The target is a bacterial anti-sigma factor antagonist, with this sequence: MSFHTTLKINQRTAIITLLGELDANSAPLFQKEIEKTVAVNPDKLVLMMQKLDYMSSAGLRVLIFAKQKMGANVDICMVGLQEQVIDTLNKTGCNQGVILLDEYVEEQVFSS

The starting binder is a nanobody (VHH): EVQLVESGGGVVQPGGSLRLSCAASGFTISKYTMYWYRQAAGIERELIAAITTDGKPRYVDSVKGRFTISRDNSENTMYLQMNSLRAEDTGLYYCARPKYPGFFSEGNLKYLDSWGQGTLVTVSS

Modelled complex:
């Protein structure tokens, strides 16, 4: 399965969608979206991961970069995580402080 | 074995204060986001407060400014300081642990796997 990622900025929320397998070949694509996100200083980063089937150490390093660059004041949400990806995150502690959601509904009507 | 034991409930007049404790055993409390819930008669359990692994507290609007959640990692215990108590605060208070360490699931019941027995708080004149 091909890896796909997109970025959507809605006011103070960045939404990145991740599909397929996040490995050493695809991690740079995710990195680019994270760098764009850091540049706009959001209040929230939402990772749509319902169709993310795999995450390697390369993908984890991008997540660590994101956490470091955005700091403790930015909420990071992971939506629809599959169990094998949860297991990977738990083993490394990269999930600390991350908001775990089943679904995410954009609330543009009530933003700020 | 994972266990959560609440204590500190009791009868108090409106405007009074109580401090609840949630003693945890079988796991390290600081590795999990921990939650307080309450249940009044005839109502579903409602989320009140959470404390994330980094110690950041979160509150629902109805208790914000009156309740303070905290954690003592050396005692493996979570606390809920309840001030300015009102009649509508009456209920059975539970602590809960999520299924996965590290994450904050915003009180989604799907991700909660352990509960205490509850401690009763009665606010009456």
């Amino acid at each position: 399965m091909s890896f796909h990622t997109t970025l959507k900025i809605n006011q103070r929320t960045a939404i990145i969608t991740l599909l397929g397998e996040l490995d050493a070949n695809s991690a740079p694509l995710f990195q680019k979206e994270i760098e764009k996100t850091v540049a706009v200083n959001p209040d929230k980063l939402v990772l749509m991961m319902q169709k993310l089937d795999y995450m390697s150490s390369a993908g984890l390093r991008v997540l660590i970069f994101a956490k470091q660059k955005m700091g403790a004041n930015v909420d990071i949400c992971m939506v629809g995580l599959q169990e094998q990806v949860i297991d990977t995150l738990n083993k490394t502690g990269c999930n600390q402080g991350v908001i775990l959601l089943d679904e995410y509904v954009e609330e543009q009507v009530f933003s700020s | 074995e994972v266990q959560l034991v609440e204590s500190g409930g009791g009868v108090v007049q409106p405007g009074g204060s109580l401090r609840l404790s949630c003693a945890a055993s079988g796991f390290t409390i600081s590795k999990y986001t921990m939650y307080w819930y309450r249940q009044a008669a005839g109502i579903e359990r409602e989320l009140i407060a959470a404390i994330t692994t980094d110690g950041k507290p979160r509150y629902v609007d109805s208790v914000k400014g009156r309740f303070t959640i905290s954690r003592d990692n050396s005692e493996n215990t979570m606390y809920l300081q309840m001030n300015s108590l009102r009649a509508e605060d009456t209920g059975l208070y539970y602590c809960a642990r999520p299924k996965y360490p590290g994450f904050f699931s915003e009180g989604n019941l799907k991700y909660l796997d352990s509960w205490g027995q509850g401690t009763l708080v009665t606010v009456s004149s």

The site is a largely hydrophobic patch around the target strand I99–L101, taking in the loops on either side, L81, and the helix that carries I86, L89 and N90. Numbering is sequential along each chain and follows no antibody scheme. The binder's CDR3 runs alongside the strand, with backbone hydrogen bonds from P101, G102 and F104 to target N95, G97, V98 and L100. Binder Y100 and F103 pack on the helix side, while binder E106, K110 and Y111 cover the strand and the acidic target residue D102. From CDR2, T53 hydrogen-bonds to target Q96.

All structures and outcomes here are computed predictions, with no experiment to confirm them. Each candidate makes one swap in the binder and is compared with the baseline, the best design so far, which at first is the starting nanobody.

G102A, in CDR3, underperforms in silico. The baseline glycine makes a backbone hydrogen bond to target G97, and with alanine the binder has no reliable placement on the target. Glycine fits tight spaces and adopts backbone angles that other residues resist, so even one added methyl group may disturb this close pairing of chains. The glycine stays.

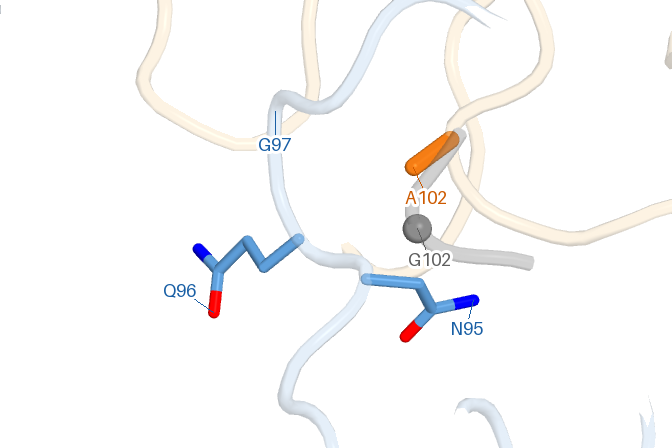
G102A laid onto the baseline pose, with the old residue in gray, the new side chain in orange and target N95, Q96 and G97 in blue. Each close-up shows one of several predicted models, with close polar atoms joined by dashes; the text counts only contacts that most of the models share.

N108H, further along CDR3, is inferior by the score. The asparagine only grazes target D102, yet the histidine candidate yields no convincing complex. So faint a contact explains little, though a rigid and mostly neutral ring may fit poorly here. The swap is dropped.

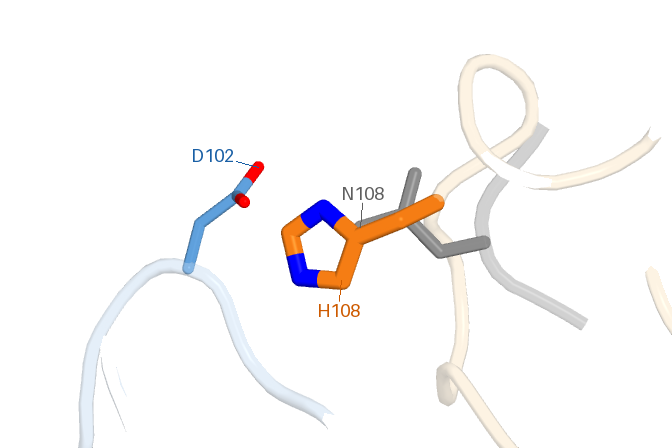
N108H beside target D102.

The CDR3 swap Y100L underperforms the baseline. Tyrosine rests against I86 on the target helix, whereas the leucine candidate cannot be positioned with confidence. Leucine is hydrophobic too, which suggests that the reach or flat face of the aromatic ring matters beyond nonpolar character alone.

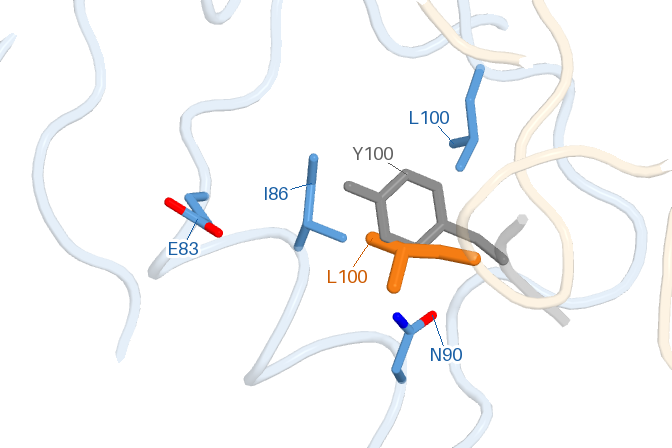
Y100L with target E83, I86, N90 and L100.

With F103S, the candidate is inferior by the score. This CDR3 phenylalanine sits among target L81, L89, N95, V98 and L100, in a mostly nonpolar pocket between helix and strand. With serine, the docking becomes uncertain. A small polar side chain would probably leave the pocket unfilled and place a hydroxyl among hydrocarbon groups.

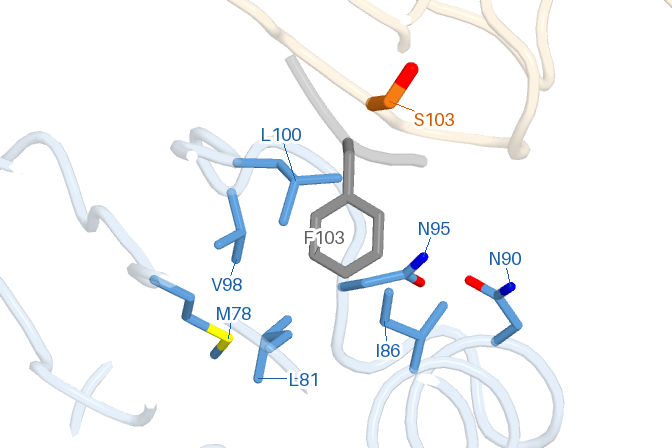
F103S overlaid on the baseline pose, among target residues including L81, I86, V98 and L100.

K56Q, in CDR2, underperforms in silico. The lysine has no persistent contact with the target, but replacing it with neutral glutamine leaves the complex poorly defined. The contacts do not explain this result, and the starting nanobody remains the baseline.

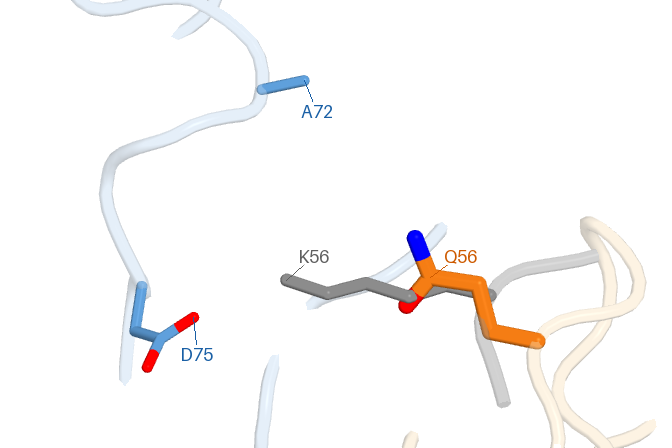
K56Q with target A72 and D75.

F103L is inferior to the baseline by the score. Leucine keeps the hydrophobic character of the position, but no dependable pose emerges to reproduce the ring's packing against target L81, L89, V98 and L100. Taken with the serine result, this suggests that the pocket selects for size and shape as well as low polarity.

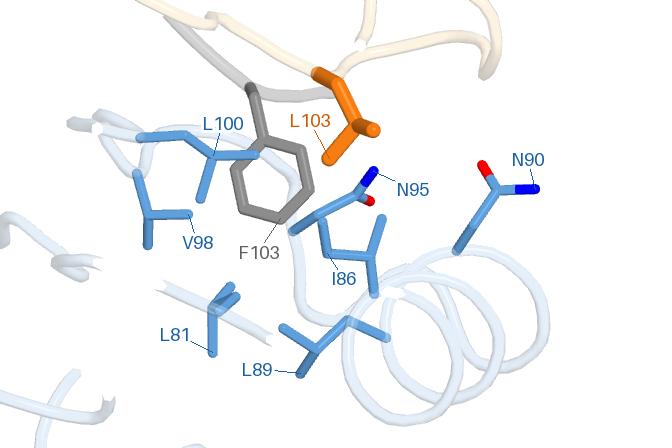
F103L surrounded by target L81, I86, L89, N90, N95, V98 and L100.

The candidate carrying E106R in CDR3 underperforms. Glutamate lies across target I99 and L101, packing without a salt bridge, and the arginine version finds no settled position. Either the added bulk or the reversed charge could be responsible, and this swap cannot separate the two.

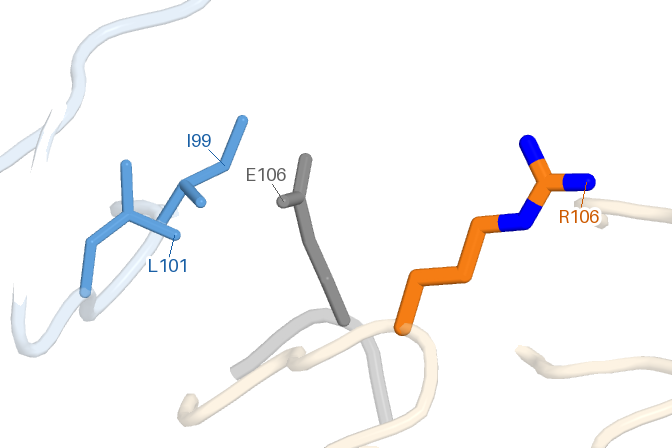
E106R superimposed on the baseline pose, next to target I99 and L101.

By the score, F104Y is inferior. Binder F104 pairs its backbone with target V98 and L100 and also packs against target I99. Tyrosine could in principle make the same backbone bonds, yet the predicted complex is unreliable. The added hydroxyl may be hard to accommodate in these nonpolar surroundings, where it would give up water without an obvious replacement partner.

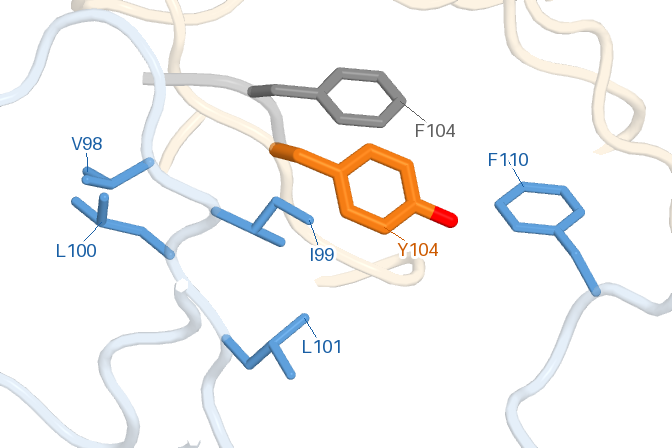
F104Y with target V98, I99, L100, L101 and F110.

P101L underperforms in silico. The CDR3 proline packs against target N90 and hydrogen-bonds through its backbone to target N95, while the leucine candidate has no trustworthy placement. Proline restricts the backbone, so it plausibly holds the loop in shape just before the segment that pairs with the target. The baseline is still the starting sequence.

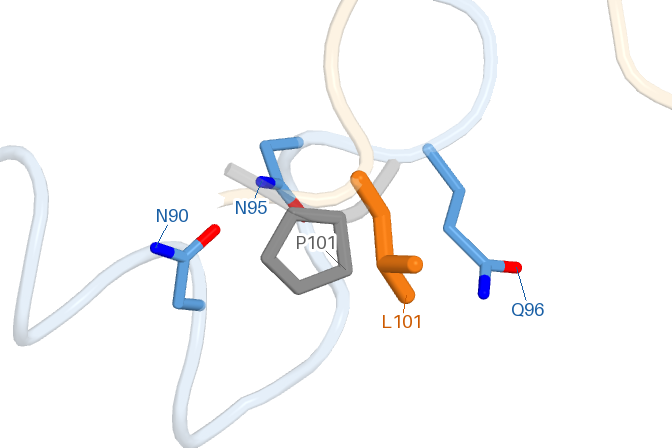
P101L near target N90, N95 and Q96.

D113G, near the end of CDR3, outperforms the baseline in silico. Neither aspartate nor glycine keeps a contact with the target. Elsewhere, binder F104 loses its packing on target I99, and binder Y111 loses its hydrogen bond to target D102, so the contacts do not account for the gain. Removing a negative charge or freeing the base of the loop may help indirectly. D113G is carried forward into the baseline.

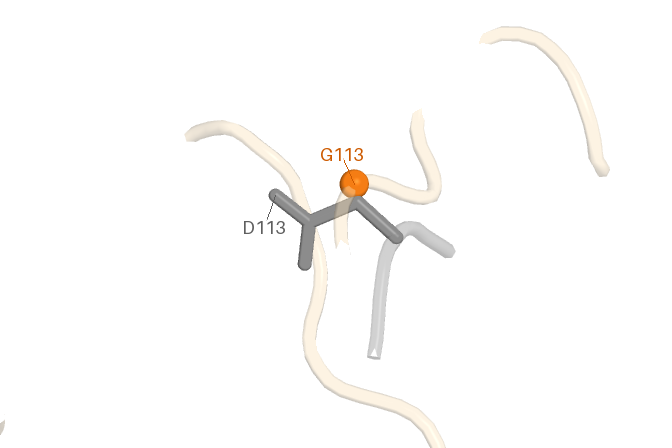
D113G, with no target residue close enough to be drawn.

D54G, in CDR2, is far inferior by the score. This aspartate also lacks a lasting target contact, but with glycine in its place the binder no longer docks convincingly. One possibility is that extra flexibility unsettles neighboring T53, which hydrogen-bonds to target Q96. The same exchange of aspartate for glycine thus has opposite outcomes in two loops, and D54 is retained.

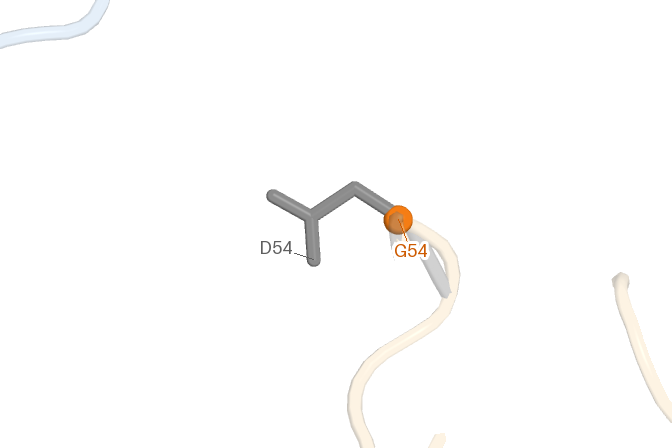
D54G laid onto the baseline pose, with no target residue near enough to appear.

T33S, in CDR1, is superior by the score. The swap removes a methyl group and keeps the hydroxyl, and neither residue touches the target consistently. The differences appear in CDR3, where Y111 gains packing on target L101 and D102, and binder K110 settles against D102. The smaller side chain may give CDR3 room to seat itself, although that link is an inference. The baseline now carries T33S and D113G.

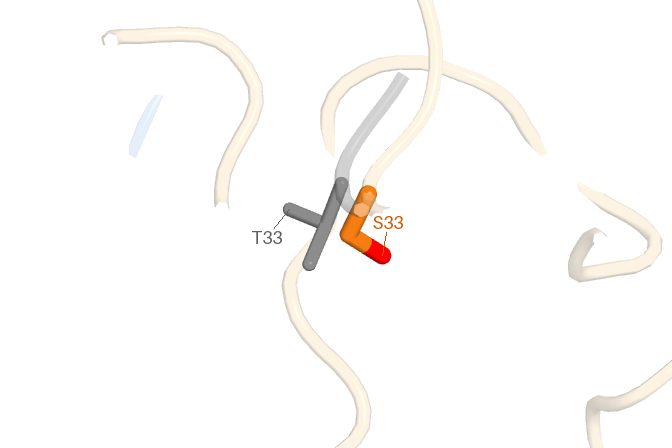
T33S, with no target residue within drawing range.

Y111K underperforms by a wide margin. In the current baseline this CDR3 tyrosine spreads over target L100, L101 and D102, and with lysine the binder's position is unresolved. A positive charge might seem well suited to D102, but a thin, flexible chain probably cannot replace the broad surface that the ring lays against the strand.

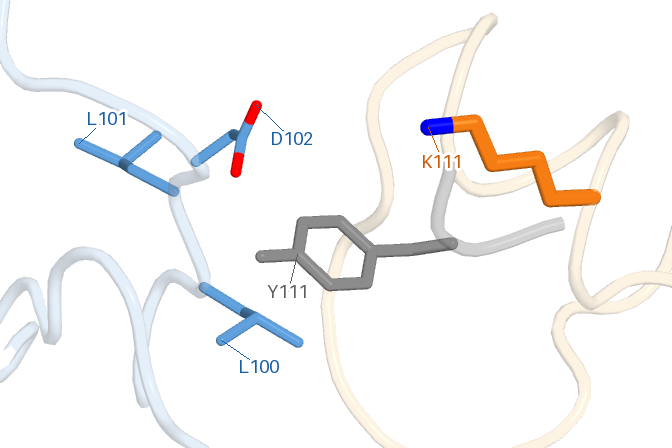
Y111K overlaid on the baseline pose, with target L100, L101 and D102.

The F103V candidate is far inferior by the score. Phenylalanine still occupies the pocket formed by target L81, L89, N95, V98 and L100, and valine gives no credible complex. Its short, branched side chain probably cannot reach as deep. Serine, leucine and valine are all smaller than phenylalanine and all underperform, consistent with a pocket that needs a large ring to fill it.

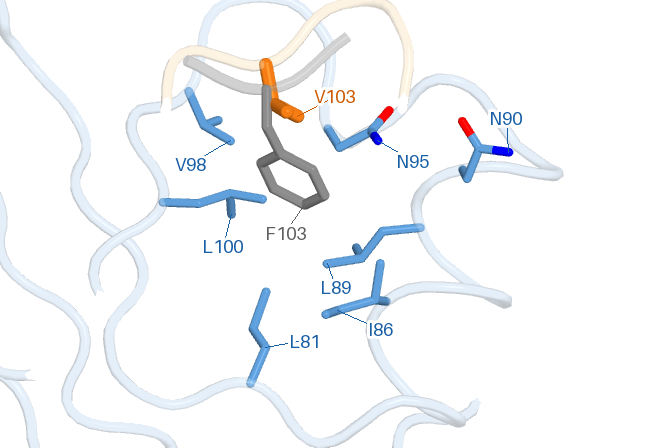
F103V amid target L81, I86, L89, N90, N95, V98 and L100.

S105K, in the middle of CDR3, underperforms heavily in silico. Serine only brushes target L100, and the lysine candidate cannot be placed reliably. The position lies between binder F104 and E106, both of which engage the target strand, so there may be little tolerance for a long, charged side chain. Serine is kept.

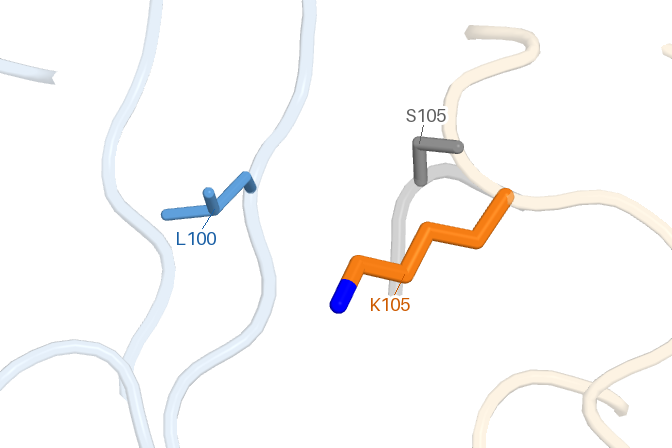
S105K beside target L100.

N108R outperforms the baseline by a wide margin in silico. Where asparagine hardly reaches target D102, arginine forms a salt bridge with it, packs against target L101 and hydrogen-bonds to the backbone of target E103. Elsewhere, binder K110 gives up its own salt bridge to D102, and binder Y59 in CDR2 gains a backbone hydrogen bond with S111 in the target's C-terminal tail.

Arginine seems to suit this spot because its long aliphatic stem can lie on the leucine while its charged tip reaches the acid and the nearby backbone. Histidine, which underperforms at this position, has neither that reach nor a dependable charge. N108R joins T33S and D113G in the baseline.

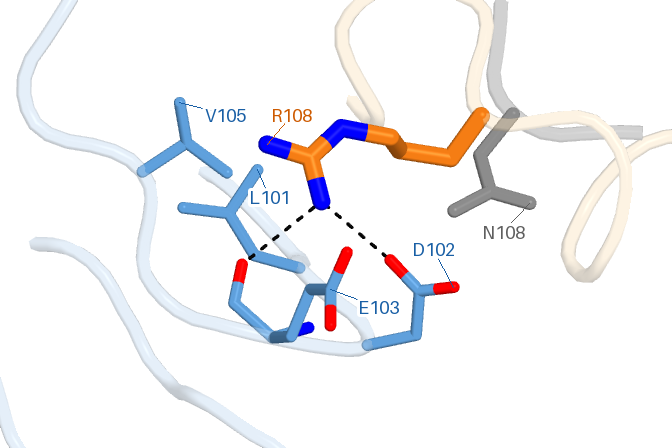
N108R with target L101, D102, E103 and V105.

With S105D, the candidate is far inferior by the score. Serine lightly touches target L100 and L101, whereas aspartate packs against L100. At the same time, binder E106 loses its packing on target F110, and binder R108 loses its hydrogen bond to the backbone of target E103. Pressing a carboxylate against a leucine is likely unfavorable and may shift the neighboring residues. Since both charges underperform here, the position appears to prefer something small and neutral.

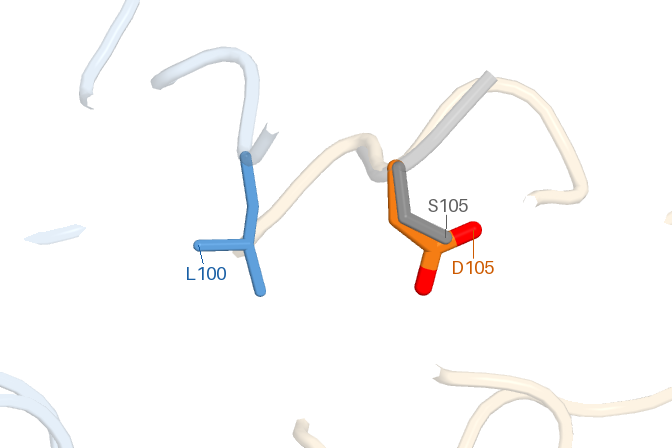
S105D next to target L100.

Y100R underperforms the baseline sharply. The tyrosine packs on target I86, and with arginine there is no well-defined complex. Target E83 lies on the same helix, but the prospect of a charge pair evidently does not compensate. Together with the leucine result, this points to a preference for an aromatic ring, and the tyrosine stays.

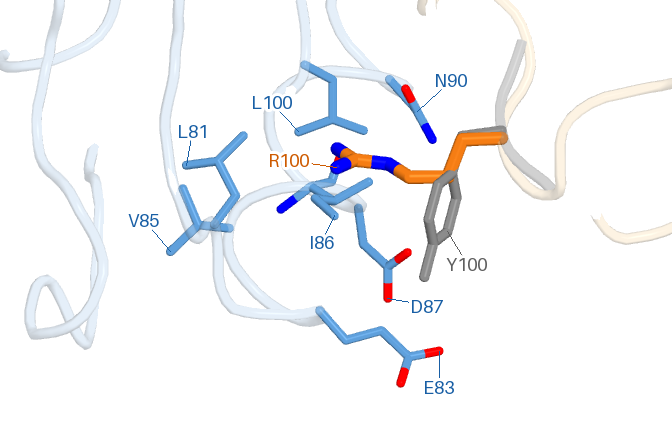
Y100R superimposed on the baseline pose, with target residues including E83, I86, D87 and N90.

The best design combines T33S, N108R and D113G. It is far superior to the starting nanobody by the score, and its interface is predicted with confidence.

Its sequence is: EVQLVESGGGVVQPGGSLRLSCAASGFTISKYSMYWYRQAAGIERELIAAITTDGKPRYVDSVKGRFTISRDNSENTMYLQMNSLRAEDTGLYYCARPKYPGFFSEGRLKYLGSWGQGTLVTVSS

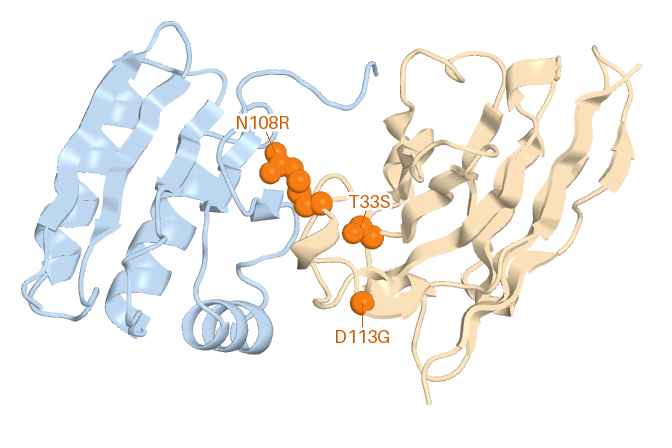
The whole final complex, with the target in pale blue, the binder in pale orange and the side chains that differ from the start as orange spheres.

The predictions favor a binder whose CDR3 pairs backbone to backbone with the target from G97 to L100. On the binder, that means proline at 101 and glycine at 102, probably to shape the approach, and phenylalanine at 104 along the strand. Aromatic side chains carry much of the packing: F103 fills the pocket between helix and strand, Y100 covers target I86, and Y111 lies over target L100 to D102. Arginine is favored at binder position 108, where it meets target L101, D102 and E103, along with glutamate at 106 and a small, neutral serine at 105.

Around this core, binder T53 holds target Q96, and the final model also engages the target's tail. Target F110 packs against binder L47, A50, R58, F104 and E106, while target S111 meets binder Y59, D61 and K64, though no swap isolates the value of these tail contacts.

The predictions disfavor smaller side chains at binder position 103, loss of the ring at 100 or 111, an added hydroxyl at 104, either charge at 105, arginine at 106 and histidine at 108. Away from direct contact, they favor serine at 33 and glycine at 113 while keeping D54 and K56, so a position that does not touch the target cannot be assumed free to change.